Nanobody variants against a gamma-butyrobetaine hydroxylase-like domain

The target was a bacterial gamma-butyrobetaine hydroxylase-like N-terminal domain-containing protein.

Target sequence: MATPRPTEITLHQQSRRLDIAFDDGQRFELPCEYLRVFSPSAEVRGHGPGQEVLQTGQRNVEISAIEPVGVYAVKLVFSDGHDTGLYSWDYLYDLGARQVSNWKSYLARLDQAGASRDVASPSPPKGKGGCSA

Starting nanobody, numbered sequentially rather than by an antibody scheme: EVQLVESGGGLVQPGGSLRLSCAASGFPLILLLMAWYRQAPGKGRELVAGIRTDGDTKYADSVKGRFTISRDNAKNTLYLQMNSLRPEDTAVYYCAADISRVGKPFEDLPYWGQGTLVTVSS

All structures and binding effects here came from computation, not experiment.

The first candidate carried F27W and I99T, and predicted binding went down sharply from that of the starting sequence. In the parent, Phe27 of CDR1 lay against target Pro68, Val74 and Trp89, and Ile99 of CDR3 against target Ile66. The candidate could not be placed reliably. Tryptophan may have crowded the nonpolar patch, or the smaller, polar threonine may have covered it poorly.

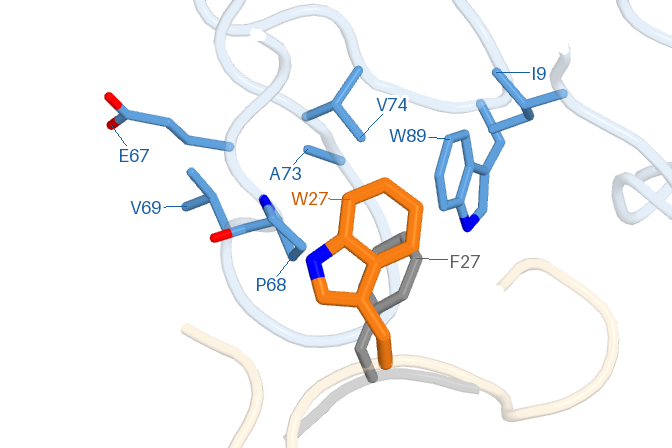
F27W on the parent's pose near target Pro68, Val74 and Trp89, with the old side chain gray, the new one orange and target residues blue. Each close-up shows one of several predicted models, with close polar atoms joined by dashes; the text goes by what most predictions agree on, which may be fewer bonds.

Following L31S and I99W, modelled binding was greatly reduced. Binder Leu31 had nestled among target Pro6, Thr7, Glu8, Ile9 and Trp89, a site that serine was probably too small and polar to fill. Tryptophan also brought much more bulk beside target Ile66. With no dependable structure, the two effects could not be separated.

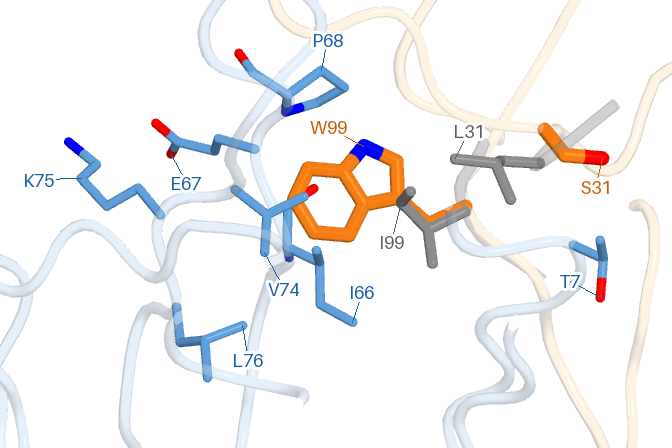
L31S and I99W on the parent's pose, with target Thr7, Ile66, Pro68 and Val74.

Against the parent sequence, S100L with V102Q was predicted to leave a poorer binder. Binder Ser100 had hydrogen-bonded to target Thr10, binder Val102 had rested on target His12, and both had paired backbone to backbone with target Leu11, as neighbouring strands do. The candidate's placement was uncertain, but larger side chains may have disturbed this close pairing.

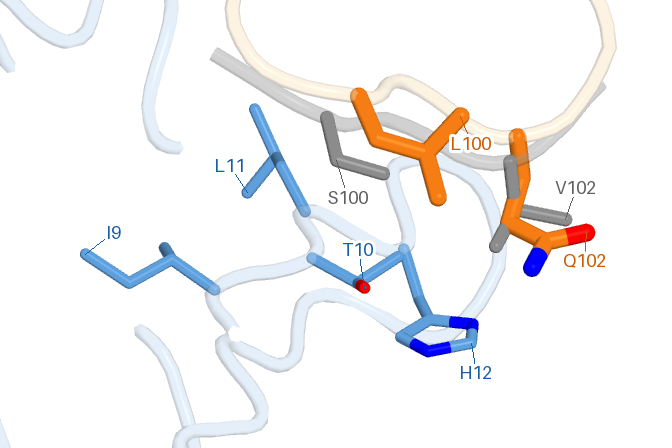
S100L and V102Q beside target Thr10, Leu11 and His12.

The R101H and K104G candidate behaved in the predictions as a badly compromised binder. In the parent, Arg101 leaned on target Leu11, while Lys104 had no lasting contact. No convincing complex emerged. Histidine lacks arginine's long aliphatic stem, and glycine can loosen a loop, so either could have contributed.

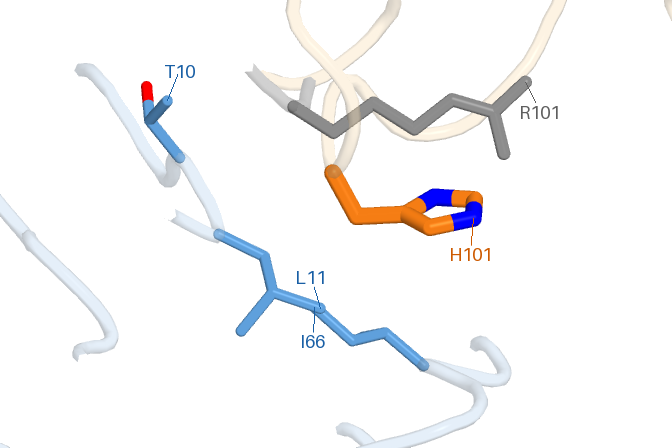
R101H near target Thr10, Leu11 and Ile66.

When S100V with R101N was compared with the parent sequence, the predicted advantage went to the parent. Valine removed the binder's hydroxyl beside target Thr10, and asparagine offered little nonpolar surface to target Leu11. Both were plausible costs, although the modelled arrangement was too doubtful to confirm either.

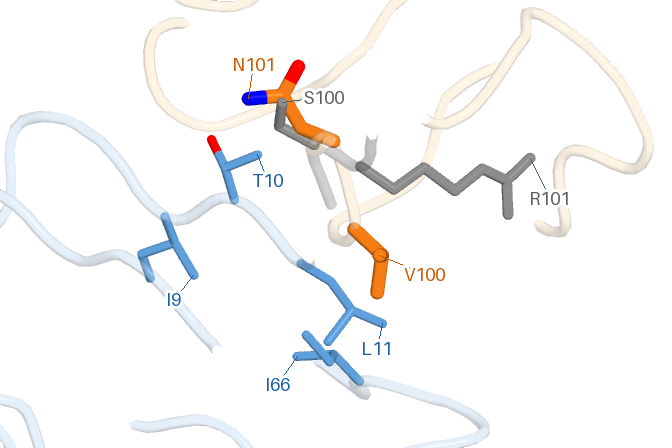
S100V and R101N on the parent's pose, beside target Thr10 and Leu11.

Together, I30L and L31A were expected to make the nanobody a far looser binder. Its Ile30 had only grazed target Thr7, whereas its Leu31 reached from target Pro6 through Ile9 and across to Trp89. Cutting that leucine back to a methyl group seemed the likelier cause, though it was not tested alone and the candidate found no reliable position.

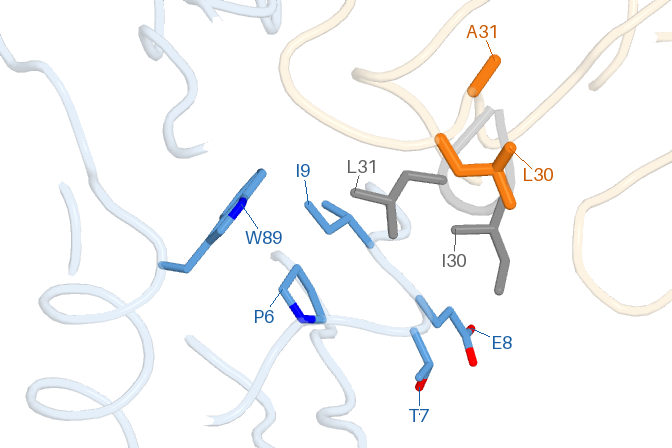
I30L and L31A on the parent's pose, with target Pro6, Thr7, Ile9 and Trp89.

With D54R and G103Y, computed binding went up by a large margin. Neither original residue had held a steady contact. In CDR2, Arg54 formed a salt bridge with target Glu8, which aspartate's negative charge would not have suited, although it also came near the positive target Arg27. In CDR3, Tyr103 lay against target Gln13 and hydrogen-bonded to it through the backbone. Binder Val102 gained a backbone hydrogen bond to the same glutamine, while binder Arg101 lost its contact with target Leu11. Either substitution could have supplied much of the gain, and both were carried into the new parent sequence.

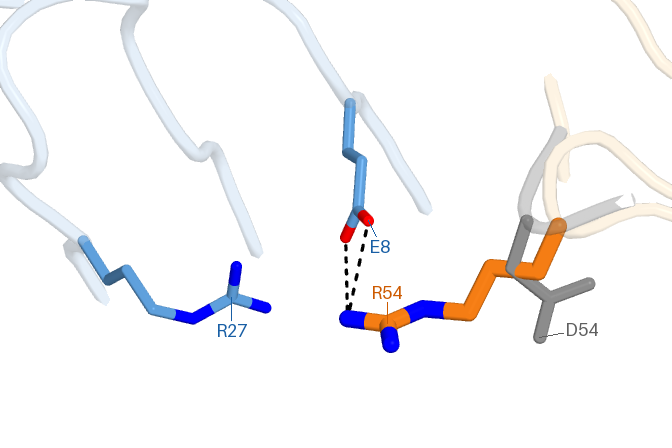
D54R with target Glu8 and Arg27.

After L29F and D56S, predicted binding was enhanced. Neither position touched the target consistently, before or after. Nearby, however, binder Pro28 settled against target Val71 and binder Ile30 against target Thr7. This suggested an indirect effect, perhaps a shift in how CDR1 was held, that could not be assigned to one substitution. The candidate became the parent sequence.

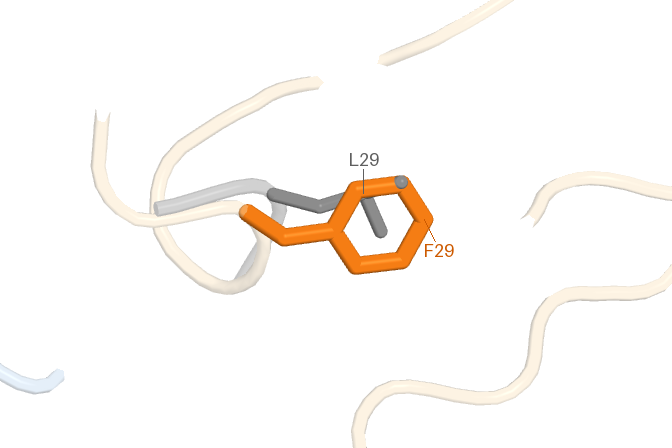
L29F, with no target residue close enough to be drawn.

Relative to that parent, R52T with Y111L was predicted to give a better binder. Binder position 52 had no stable contact as either residue, and Leu111 only brushed target Pro68, on which Tyr111 had rested. The contacts did not explain the gain. Both substitutions were kept in the parent sequence.

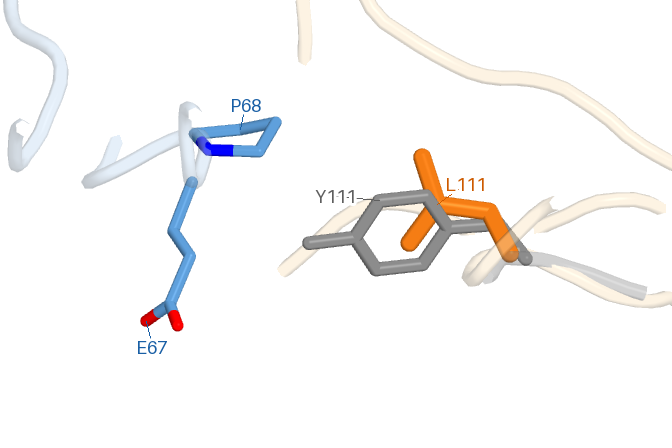
Y111L near target Glu67 and Pro68.

The candidate with F27Y and I30Q was modelled as a severely compromised binder. Where binder Phe27 had sat against target Pro68, Val74 and Trp89, tyrosine made only glancing contact with target Pro6, Thr7, Val71 and Trp89. Binder Gln30 traded isoleucine's contact with target Thr7 for a hydrogen bond to the backbone of target Ile9. That bond apparently did not repay the lost nonpolar packing.

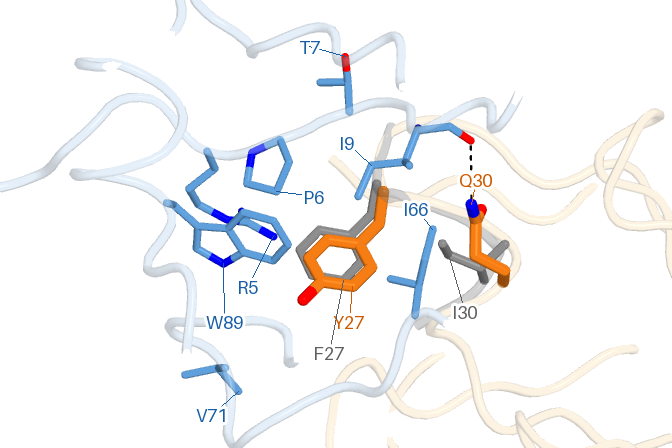
F27Y and I30Q near target Pro6, Thr7, Ile9 and Trp89, with the parent laid onto the candidate's pose.

Between the S100T and R101I candidate and the parent sequence, computed binding strongly favored the parent. Binder Thr100 kept the backbone pairing with target Leu11 but lost serine's hydrogen bond and packing with target Thr10. Binder Ile101 touched target Leu11 and Gln13, as Arg101 did in this parent, and binder Ile99 gained target Pro68. However, the backbone hydrogen bonds from binder Val102 and Tyr103 to target Gln13 disappeared. Two side chains branching close to the backbone may have shifted the loop, and retaining a hydroxyl was not enough.

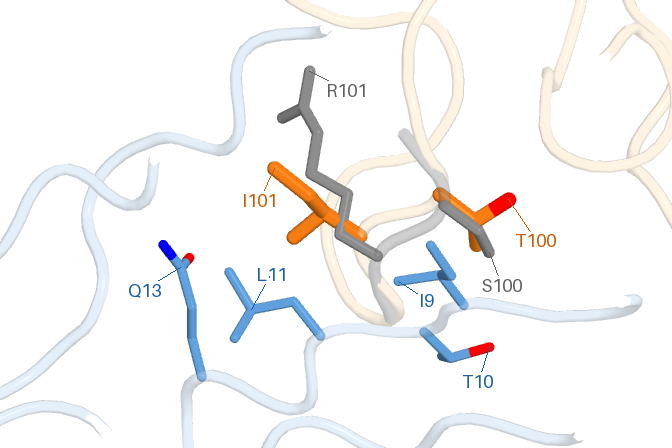
S100T and R101I along target Thr10, Leu11 and Gln13.

I99F with R101Y likely made a much looser binder than the parent, according to the prediction. Binder Phe99 kept the contacts that Ile99 now had with target Ile9 and Ile66, and added Pro68 and Val74. Binder Tyr101 left target Gln13, lay against target Ile9, Leu11 and Ile66, and hydrogen-bonded to the backbones of the latter two. Meanwhile, binder Ser100 lost its hydrogen bond to target Thr10. The two rings may have won their extra contacts at the expense of the loop's alignment.

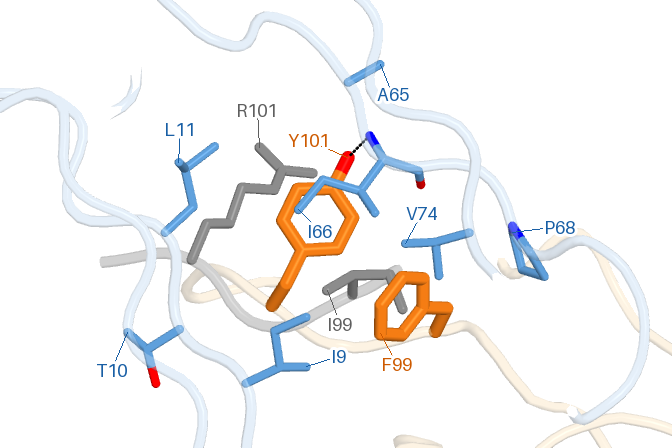
I99F and R101Y among target Ile9, Leu11, Ile66, Pro68 and Val74.

With R101V and Y103H, predicted binding fell steeply. Binder Val101 reached target Leu11 but no longer Gln13, while binder His103 still touched and hydrogen-bonded to that glutamine. Binder Ile99 picked up target Pro68. The larger change was at the unedited binder Ser100, which lost its hold on both target Thr10 and the Leu11 backbone. Disrupted strand pairing was therefore a plausible cause.

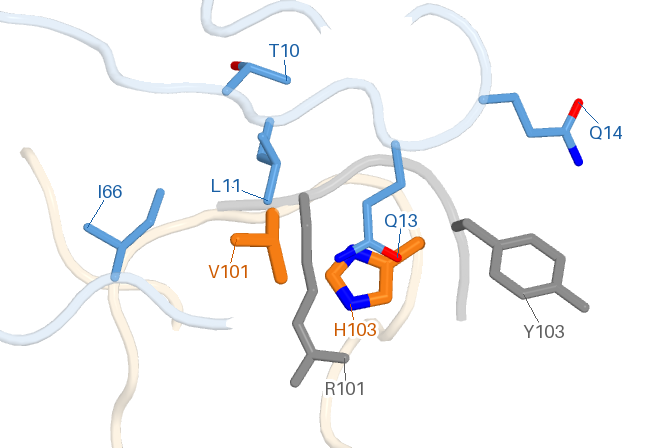
R101V and Y103H near target Thr10, Leu11, Gln13 and Gln14.

Following R54S and V102R, computed binding was reduced. Binder Ser54 made no lasting contact, so the salt bridge to target Glu8 was gone, along with the close approach to target Arg27. Binder Arg102 preserved valine's backbone hydrogen bonds and its contact with target His12, and also reached target Thr10. The missing salt bridge seemed the likelier cost.

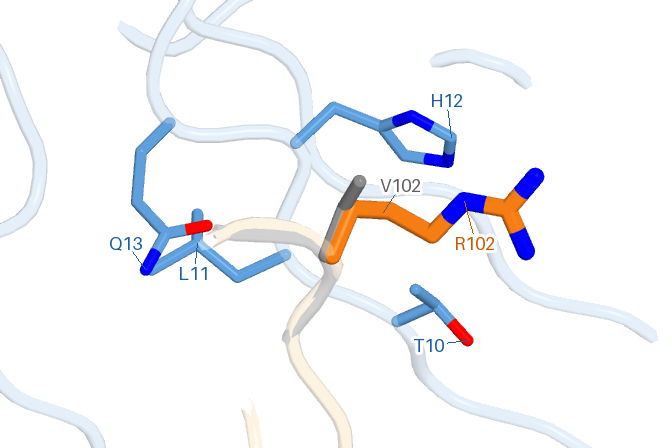
V102R beside target Thr10, Leu11, His12 and Gln13.

Against the parent sequence, D98F with R101A was predicted to leave a far poorer binder. Binder Asp98 had just skimmed target Ile66, and binder Arg101 had spanned target Leu11 and Gln13. The candidate gave no trustworthy complex. Alanine probably gave up that packing, and a large ring in place of aspartate may have reshaped the base of CDR3.

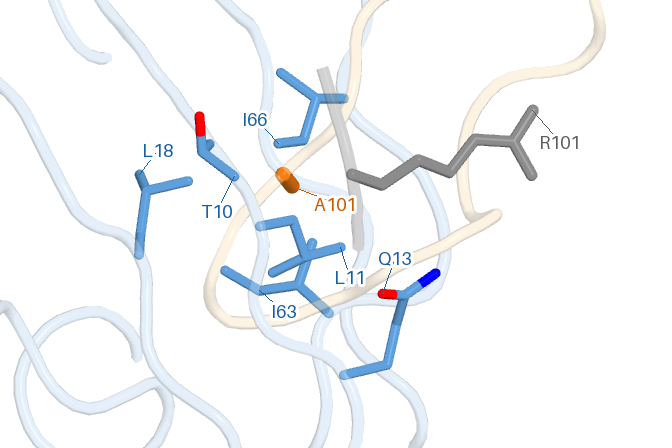
R101A on the parent's pose, with target Leu11, Gln13 and Ile66.

The I99M and V102R candidate behaved in the predictions as roughly equivalent to the parent. Binder Met99 retained target Ile9 and Ile66 and added Pro68. Binder Arg102 again kept valine's interactions and reached target Thr10. A flexible nonpolar residue at 99 and an intact backbone at 102 appeared acceptable, although opposing effects could have cancelled. This also pointed to R54S as the liability in the earlier pairing with V102R. The parent sequence was retained.

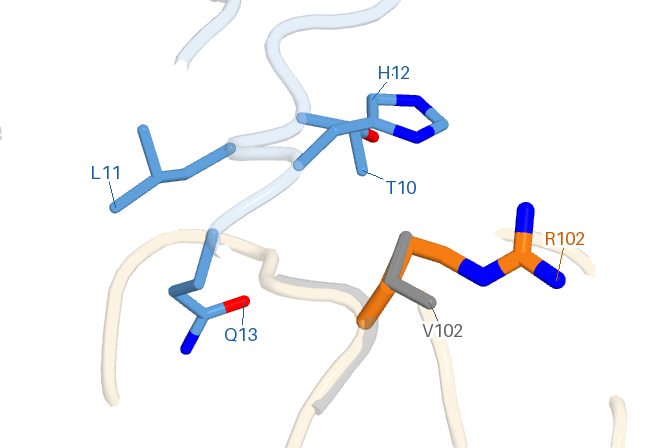
V102R along the target stretch from Thr10 to Gln13.

For L33P with V102P versus the parent sequence, the predicted advantage lay heavily with the parent. Binder Leu33 had no persistent contact, but the backbone of binder Val102 had bonded to target Leu11 and Gln13. Proline has no amide hydrogen and restricts backbone shape, so it could have broken the pairing at 102 or distorted the fold at 33. The candidate's position remained unresolved.

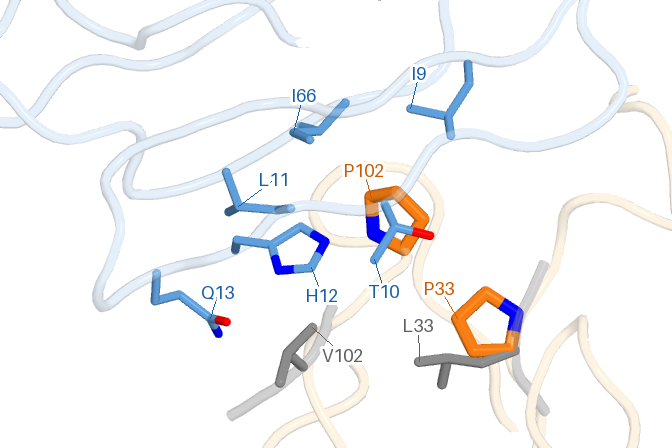
L33P and V102P on the parent's pose, with target Leu11, His12 and Gln13.

L31M with Y103Q was expected to make the nanobody bind much more loosely than its parent. Binder Met31 kept most of leucine's neighbours but lost target Thr7. Binder Gln103 kept the backbone bond and packing with target Gln13 and added target Gln14. These modest changes did not account for so large a drop, though two more flexible side chains may have fitted less snugly.

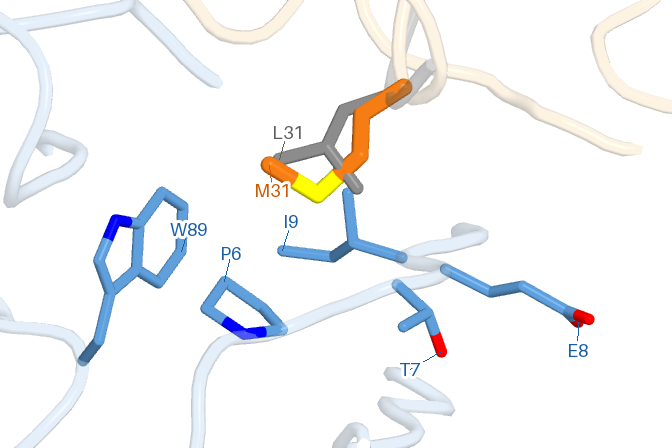
L31M among target Pro6, Thr7, Glu8, Ile9 and Trp89.

The best-ranked design overall carried L29F, R52T, D54R, D56S, G103Y and Y111L. It was predicted to bind far better than the starting nanobody, and its interface was modelled with confidence.

Final sequence: EVQLVESGGGLVQPGGSLRLSCAASGFPFILLLMAWYRQAPGKGRELVAGITTRGSTKYADSVKGRFTISRDNAKNTLYLQMNSLRPEDTAVYYCAADISRVYKPFEDLPLWGQGTLVTVSS

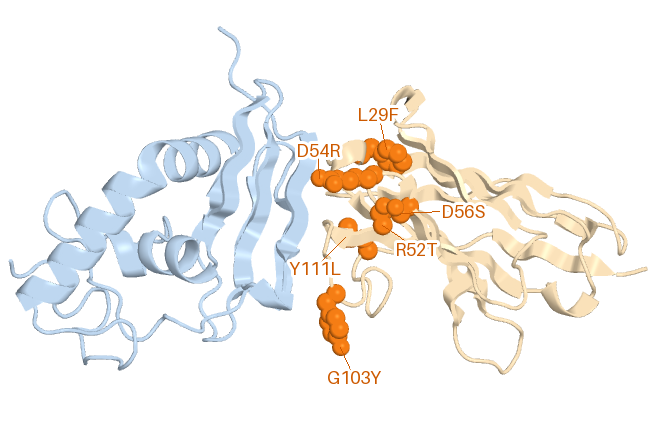
The whole final complex, with the target pale blue, the binder pale orange and side chains that differ from the start as orange spheres.

The predictions favored a binder that covered the target's nonpolar surface with closely fitted side chains. In CDR1, that meant Phe27 against target Pro68, Val74 and Trp89, and Leu31 between target Trp89 and the stretch from Pro6 to Ile9, supported by binder Pro28 and Ile30. In CDR3, it meant a medium-sized aliphatic residue at 99 against target Ile9 and Ile66, either isoleucine or possibly methionine.

They also favored a CDR3 backbone paired with target Leu11. Along that stretch, the preferred binder had a small Ser100 bonded to target Thr10, a long Arg101 across target Leu11 and Gln13, and an aromatic Tyr103 against target Gln13. Binder position 102 kept its backbone bonds as either valine or arginine. In CDR2, a positive Arg54 facing target Glu8 was favored despite the nearby target Arg27.

Because substitutions came in pairs, the individual liabilities remained inferences. The predictions disfavored candidates with larger or more polar rings at binder position 27, replacements for Leu31, aromatic residues or threonine at 99, replacements for Ser100 or Arg101, or proline at 102. Extra contacts elsewhere did not rescue any candidate that lost the hydrogen bond to target Thr10.